# Nanobody changes at the surface of a bacterial 2OG-Fe(II) oxygenase

The target is a bacterial protein of the 2OG-Fe(II) oxygenase superfamily, possibly a single domain of it. The site is made mostly of strands and loops that mix aromatic and charged side chains.

Target sequence: MNTIELEDGGTLLFDEAFLTKDLADRYFTELRDNCQWEQKLGIFGHMQPRLIASYGDAGISYRYSGMDYAALPWTAKLLEIKNKIEAVQGEYNYCLLNRYRSGSDSMGWHADDEPEMGNVIGSLSLGATRKFRIRHNETRETKTFLANHGSLIIMAGTMQQFWQHEVPKTKQVVGERINLTFRKILGDTK

Starting nanobody (VHH): QVQLVETGGGLVQPGGSLKLSCAASGSIVSFFEMGWYRQAPGKQRELVATMTRSGRTFSEDSVKGRFTISRDNAKNTVYLQMNSLKPEDTAVYYCNARRGGLFYFEYWGQGTQVTVSS

A model of the two together, with the target as the first chain:
């Protein structure tokens, strides 16, 4: 488990062995088989090419460009995972799960800097290994991490203000990935 | 359907200029981080320039000082002004819109060919 101090006040914690393989396998199977997966429309009405599920505290919802993203109640397994991550760093009331089908699914460079959310983001990876890259907005300095099965990334401090991150495509044949992104939603959002 | 449509590509001599346009449906250019990418034959797609939602810009070192990204919110259009063009700038140029936050959204245009040749 390493915490990296980033230029301009951000931090990134990386633990490549946060979960044992056996525990990660059990969480992967449970979440794959039992989460209420759905395919959501994007902001402009296009079907997003991945499955999502969202869970959180009672009454948590997020409204974005006219769409409501109401959280389902925590499951016992998600609370167990949440507690493990909070024991490391952060306090969370919401989790978005993303289910990637293959290496052709990706997330380009972006930041998660919306003012309605806390600055601590806990990211647990299950299933296929994917690169996770970070890049400074001004200097363009880049760092790469292998987000393997059972690995944890926690982004904190001012990281989302000065850095972006991506999950690049890969031509390798890879299996499914489930990413759990834990966040704190700050009060009701409109 | 939401689309990003690039125009303004073509054949130009070395040292020449072109201005690419990316027209978008909706109010996407001020809502998303906008970018220009390019892909030369046999190479990976690479970033050229970006503009944040607040209007801050970045250009890659290979094009810094020669290429400028700009936008016109009233026309919902993003531009790439390309000056002092070189043969190595030959590529298909793509417009891109992306936004993070709770959810990640990403859109690409179909691309426009730029060829710099004598």
């Amino acid at each position: 488990m390493n915490t990296i101090e980033l230029e301009d006040g951000g931090t990134l914690l990386f633990d490549e062995a946060f979960l044992t393989k056996d525990l990660a396998d059990r969480y992967f199977t449970e979440l794959r088989d039992n989460c209420q997966w759905e395919q959501k429309l994007g902001i402009f009405g296009h079907m997003q090419p991945r499955l999502i599920a969202s869970y959180g505290d009672a009454g948590i919802s997020y409204r974005y460009s006219g769409m409501d993203y109401a959280a389902l109640p925590w499951t016992a397994k998600l609370l167990e995972i949440k507690n493990k991550i909070e024991a490391v760093q952060g306090e969370y009331n919401y989790c978005l799960l993303n289910r990637y089908r293959s290496g052709s699914d990706s997330m380009g460079w972006h930041a998660d800097d919306e003012p309605e959310m806390g600055n601590v983001i806990g990211s647990l990876s299950l299933g296929a290994t994917r690169k996770f890259r970070i890049r400074h907005n001004e200097t363009r300095e880049t760092k790469t991490f292998l987000a393997n099965h059972g690995s944890l990334i926690i982004m904190a401090g001012t990281m989302q203000q000065f850095w972006q991150h991506e999950v690049p495509k890969t031509k390798q044949v890879v299996g499914e990935r489930i990413n759990l992104t834990f966040r704190k939603i700050l009060g009701d959002t409109k | 359907q939401v689309q990003l449509v690039e125009t303004g590509g073509g054949l130009v001599q070395p040292g020449g200029s072109l201005k690419l346009s990316c027209a978008a449906s909706g109010s996407i250019v001020s809502f998303f981080e906008m970018g220009w990418y390019r892909q030369a034959p046999g190479k990976q797609r690479e970033l050229v320039a970006t503009m944040t939602r607040s209007g801050r810009t970045f250009s890659e070192d290979s094009v810094k000082g020669r290429f400028t990204i700009s936008r016109d919110n009233a026309k919902n259009t993003v531009y790439l002004q390309m000056n002092s063009l070189k043969p190595e700038d030959t590529a298909v140029y793509y417009c891109n819109a992306r936004r993070g936050g709770l959810f990640y959204f990403e859109y690409w245009g179909q691309g426009t060919q730029v060829t710099v040749s004598s």

Numbering is sequential along each chain and follows no antibody scheme. All structures and binding outcomes here are computed, not measured. Each variant is compared with the reference, the best design up to that point.

## F58D and L102Y

This variant ranks lower than the starting design. In the reference, CDR2 Phe58 rests against target Arg140, and CDR3 Leu102 against target Tyr62, Tyr94 and Met117. The variant yields no reliable pose, so the effects of the new charge and the larger, more polar ring cannot be separated.

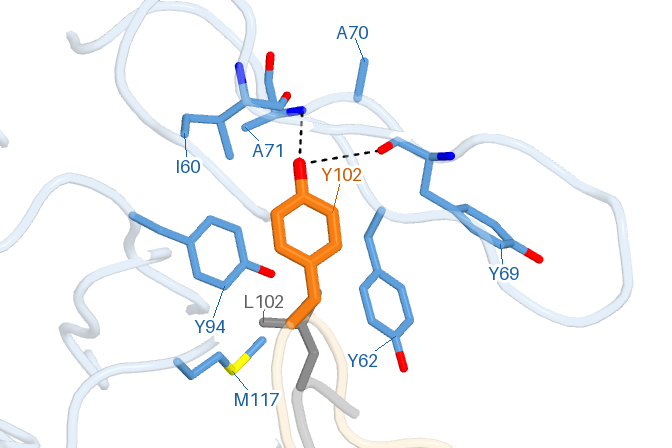
L102Y near target Tyr62, Tyr94 and Met117, with the old side chain gray, the new one orange and target residues blue. The close-ups each come from a single predicted structure, whose polar contacts are dashed; the description keeps to bonds found in a majority of the models.

## T52Y and L102F

Predicted affinity is far higher with this pair. CDR2 Thr52 has no steady contact, whereas Tyr52 lies against target Asn137 and hydrogen-bonds to its backbone and to target Arg140. Phe102 keeps the leucine's partners and adds target Ile185.

The pose shifts, giving binder Arg56 a salt bridge to target Glu138 and costing CDR3 its hydrogen bonds to the target's Gly108 backbone. Either larger side chain could contribute to the gain, and both enter the reference.

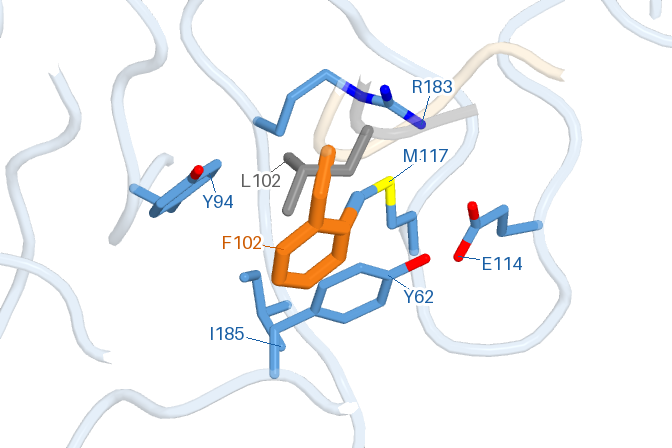
L102F among target Tyr62, Tyr94, Met117 and Ile185.

## F58W

F58W leaves predicted affinity about level. Tryptophan lies against target Arg140 just as phenylalanine does, and the larger ring finds no new partner. The reference keeps Phe58.

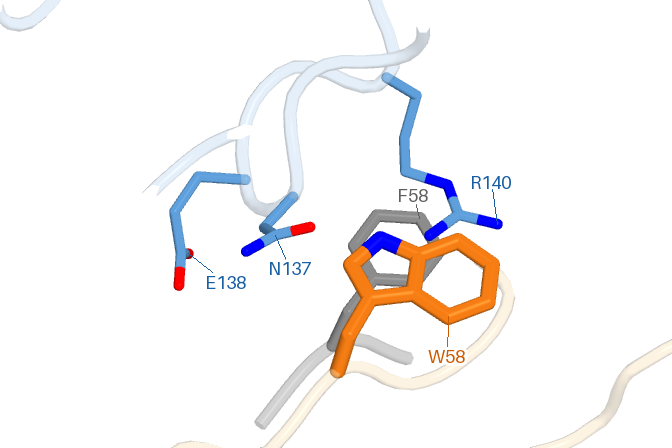
F58W beside target Asn137, Glu138 and Arg140.

## F58Y and F102P

The variant ranks about the same as the reference and is not kept. Tyr58 preserves the contact with target Arg140. Pro102 still touches target Tyr62 and Met117 but loses Tyr94 and Ile185. Among other rearrangements, binder Phe103 reaches target Tyr62 and the binder's Gly100 backbone bonds to target Tyr64, which may compensate for the smaller side chain.

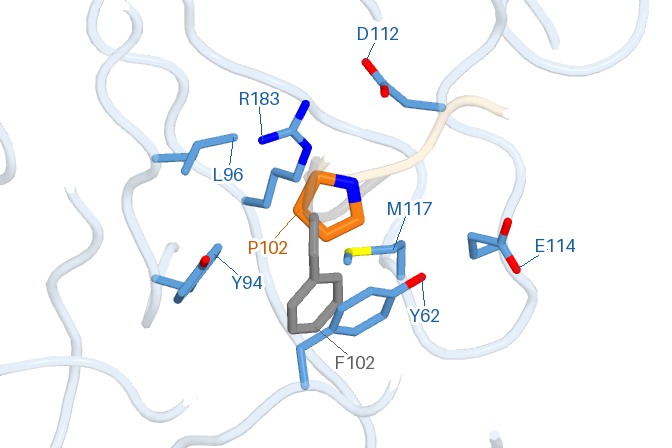
F102P near target Tyr62, Tyr94 and Met117.

## Y52F

Y52F is expected to hurt binding. The ring still meets target Asn137, but the hydrogen bonds to that residue's backbone and to target Arg140 disappear. Because only the hydroxyl is removed, these bonds probably account for part of the value of Tyr52, which stays.

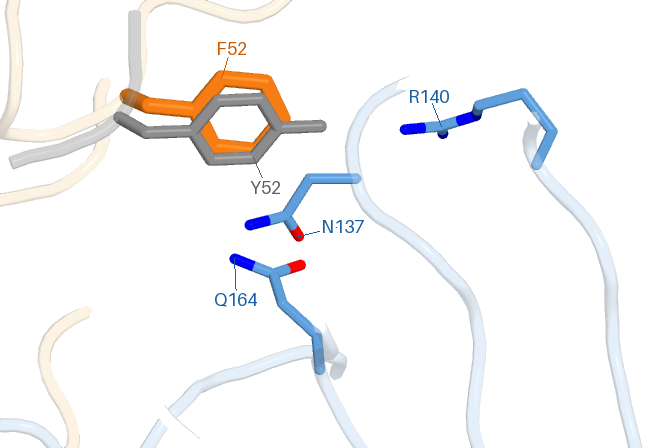
Y52F beside target Asn137, Arg140 and Gln164.

## F103L

Predicted affinity hardly moves with F103L. In CDR3, Phe103 sits against target Ile52, Tyr69 and Leu96, and leucine keeps all but Ile52 while nearby contacts reshuffle. This greasy patch appears to accept an aliphatic side chain as readily as a ring. Phe103 is retained.

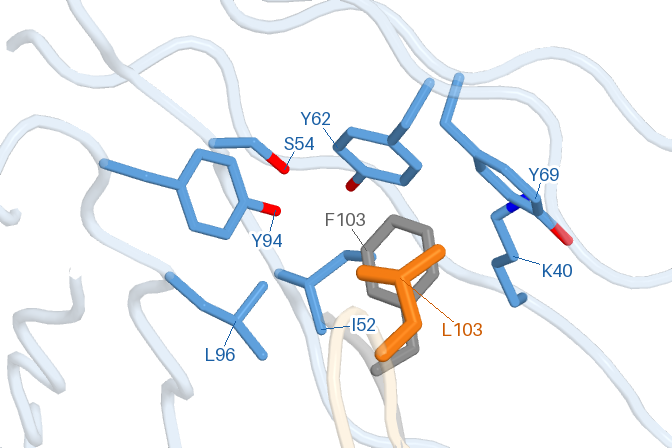
F103L among target Ile52, Tyr69 and Leu96.

## G100S

With G100S, the design ranks far lower. CDR3 Gly100 makes a backbone-to-backbone hydrogen bond with target Ala111, and the serine variant has no dependable pose. Glycine may be needed because it lets the chains approach closely, or because it permits backbone angles that other residues disfavor. It remains in the reference.

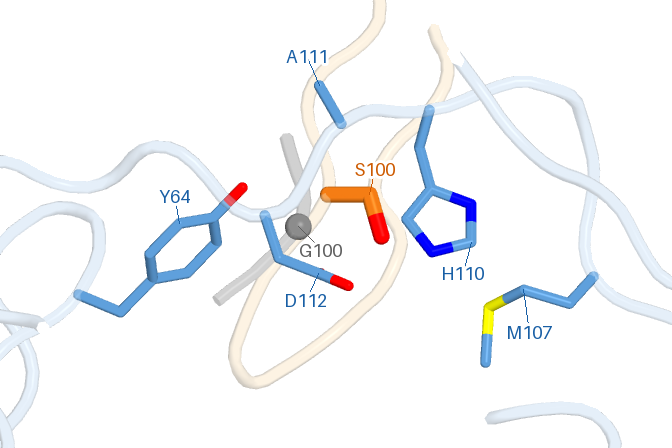
G100S near target His110, Ala111 and Asp112.

## Y104F

Y104F is expected to make little difference and is not adopted. Both rings at this CDR3 position lie against target Met107, Gly108 and His110. The contact with target Arg50, including a hydrogen bond from the binder backbone, is lost at no evident cost. This hydroxyl seems dispensable.

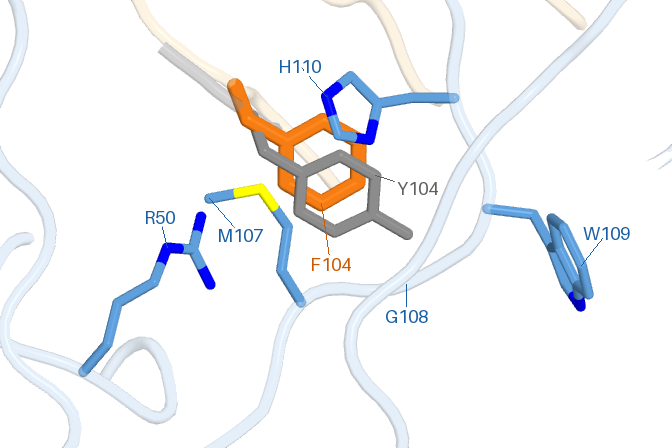
Y104F beside target Arg50, Met107, Gly108 and His110.

## F32G

The glycine variant ranks level with the reference, which stays unchanged. CDR1 Phe32 leans on target Tyr64, while Gly32 has no steady partner, and some CDR3 contacts also lapse. That the ring can be removed so cheaply suggests it adds little overall.

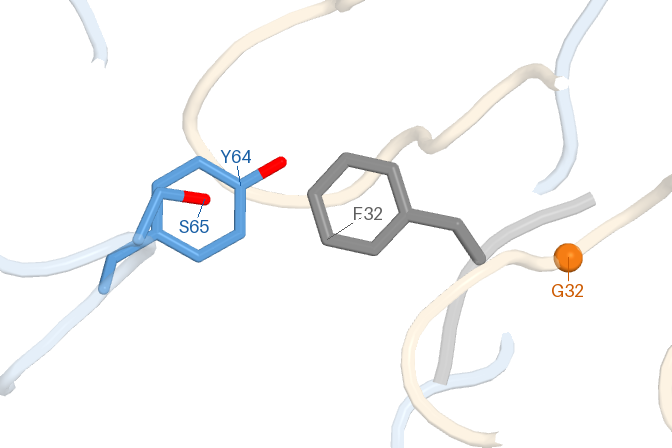
F32G near target Tyr64 and Ser65.

## G100H and E106K

Together these changes are expected to hurt greatly, and neither is kept. In the reference, Gly100 bonds to the target's Ala111 backbone and CDR3 Glu106 only grazes target Gln48. No trustworthy pose emerges for the variant. The result fits the poor tolerance for serine at position 100, though the charge reversal may also contribute.

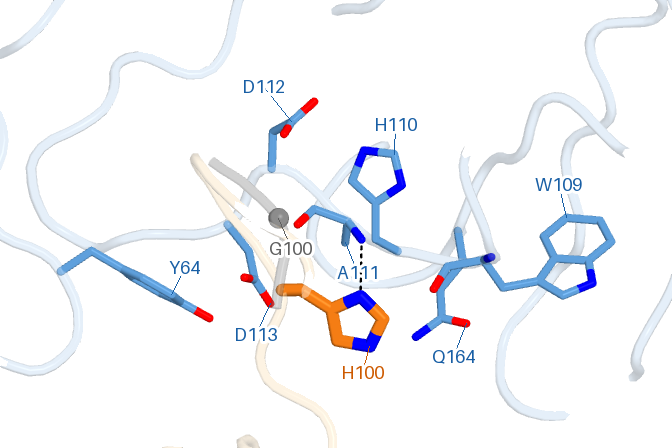
G100H near target His110, Ala111 and Asp112.

## F32S

Predicted affinity is higher with F32S. Serine gives up the ring's contact with target Tyr64 and hydrogen-bonds to target Asp113. The pose shifts: binder Ser54 and Arg56 reach target Phe162, and Arg56 gains a salt bridge to target Asp8, while binder Arg98 and Arg99 lose hydrogen bonds.

Since glycine here is neutral, the benefit probably comes from the hydroxyl and the new pose, beyond simply removing bulk. Ser32 joins the reference.

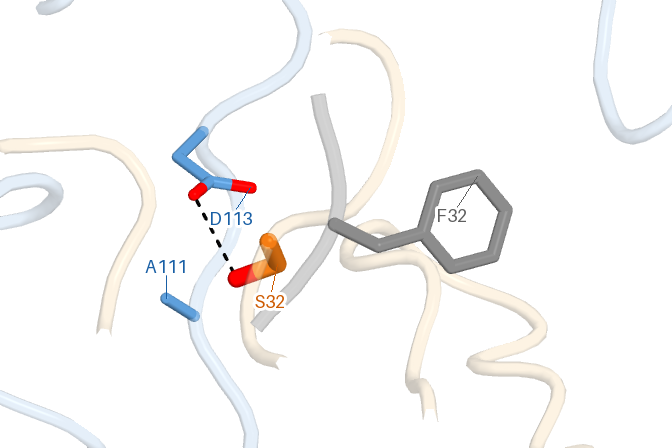
F32S near target Ala111 and Asp113, with the old binder laid onto the new pose.

## Y104H

Y104H is expected to help. In the shifted pose, Tyr104 touches target His110 and bonds through its backbone to target Tyr64. Histidine keeps these contacts and adds target Met107, while binder Tyr107 takes over from Phe105 against target Ile43. The smaller ring may fit better, although these modest differences do not fully explain the gain. His104 is carried forward.

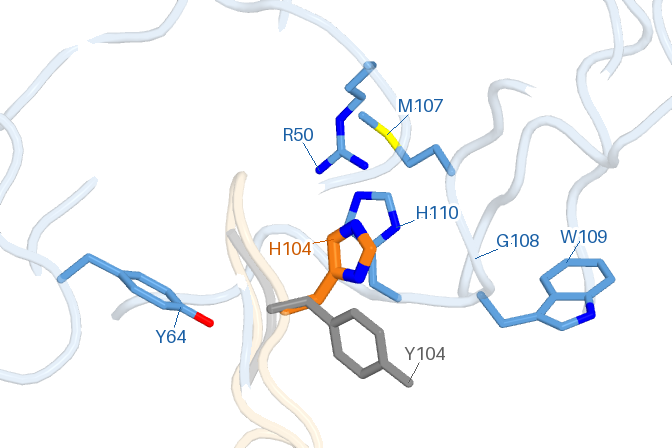
Y104H beside target Tyr64, Met107 and His110.

## R53Y

Predicted affinity is far lower after R53Y. CDR2 Arg53 lies along target Asp113, forming a salt bridge with its side chain and a hydrogen bond with its backbone. Tyrosine makes no lasting target contact. A long, positive side chain seems well matched to this acidic loop, and Arg53 stays.

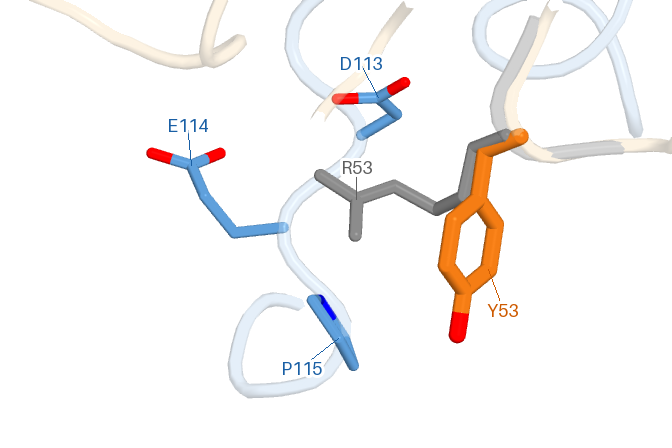
R53Y beside target Asp113, Glu114 and Pro115.

## E33L and T57A

This pair ranks far lower and is dropped. CDR1 Glu33 hydrogen-bonds to target Gln164, which leucine can only touch. CDR2 Thr57 just brushes target Glu138, and alanine has no steady contact. The pose shifts, breaking the links from binder Ser32 to target Asp113 and from binder Arg56 to target Asp8 and Phe162. Losing the glutamate's hydrogen bond is a plausible cause, but neither change is isolated.

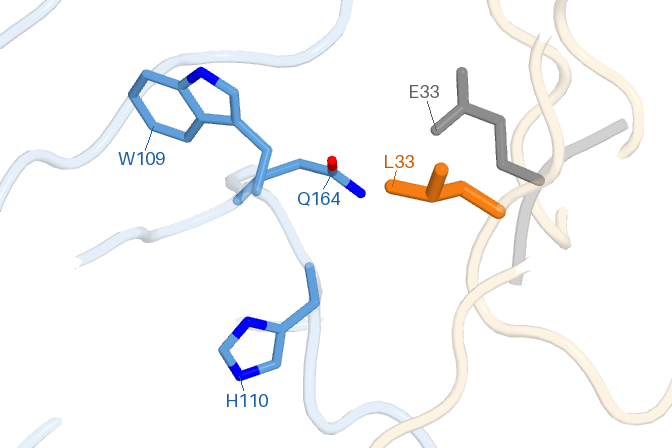
E33L near target Trp109, His110 and Gln164.

## T57V

The ranking is essentially unchanged by T57V. Valine is similar in shape to threonine and likewise only skims target Glu138, so the hydroxyl appears unimportant. Thr57 remains.

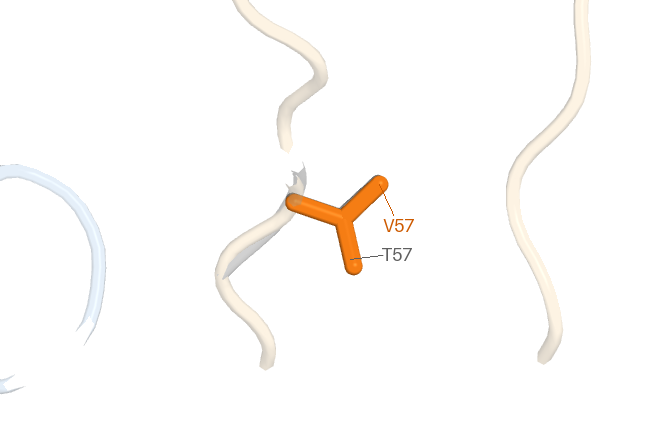
T57V, with no target residue close enough to be drawn.

## The best design

The best design carries F32S, T52Y, L102F and Y104H. It ranks far higher than the start, and its interface is predicted with confidence.

Final sequence: QVQLVETGGGLVQPGGSLKLSCAASGSIVSFSEMGWYRQAPGKQRELVATMYRSGRTFSEDSVKGRFTISRDNAKNTVYLQMNSLKPEDTAVYYCNARRGGFFHFEYWGQGTQVTVSS

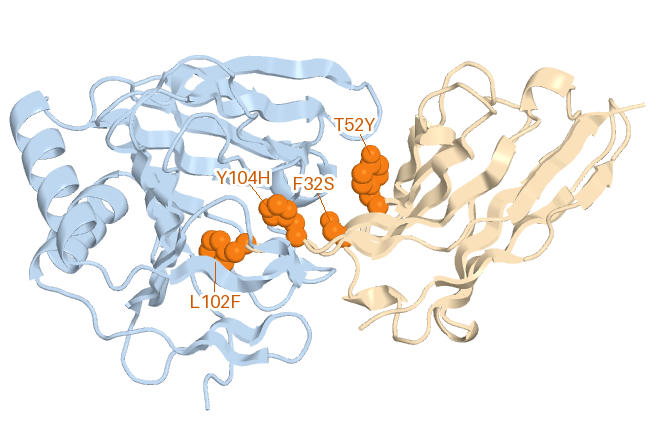
The whole final complex, with the target pale blue, the binder pale orange and side chains that differ from the start as orange spheres.

## What this target wants from a binder

The predictions favor specific polar partners in CDR1 and CDR2. The clearest are tyrosine at 52 for target Asn137 and Arg140, and arginine at 53 and serine at 32 for target Asp113. Binder Glu33, bonded to target Gln164, and Arg56, paired with target Asp8 and Glu138, also look worth keeping, though neither is tested alone. Phenylalanine, tryptophan and tyrosine all suit position 58, beside target Arg140.

In CDR3, they favor glycine at 100 and nonpolar side chains at 102 and 103 against the patch formed by target Tyr62, Tyr69, Tyr94 and Leu96. The exact shape there seems negotiable. Histidine is preferred to tyrosine at 104, next to target Met107 and His110, while the loop's backbone bonds to target Tyr64.

The predictions argue against adding a side chain at binder position 100, removing the hydroxyl at 52 and replacing the charge at 53 with a ring. F58D with L102Y, and E33L with T57A, are disfavored as pairs.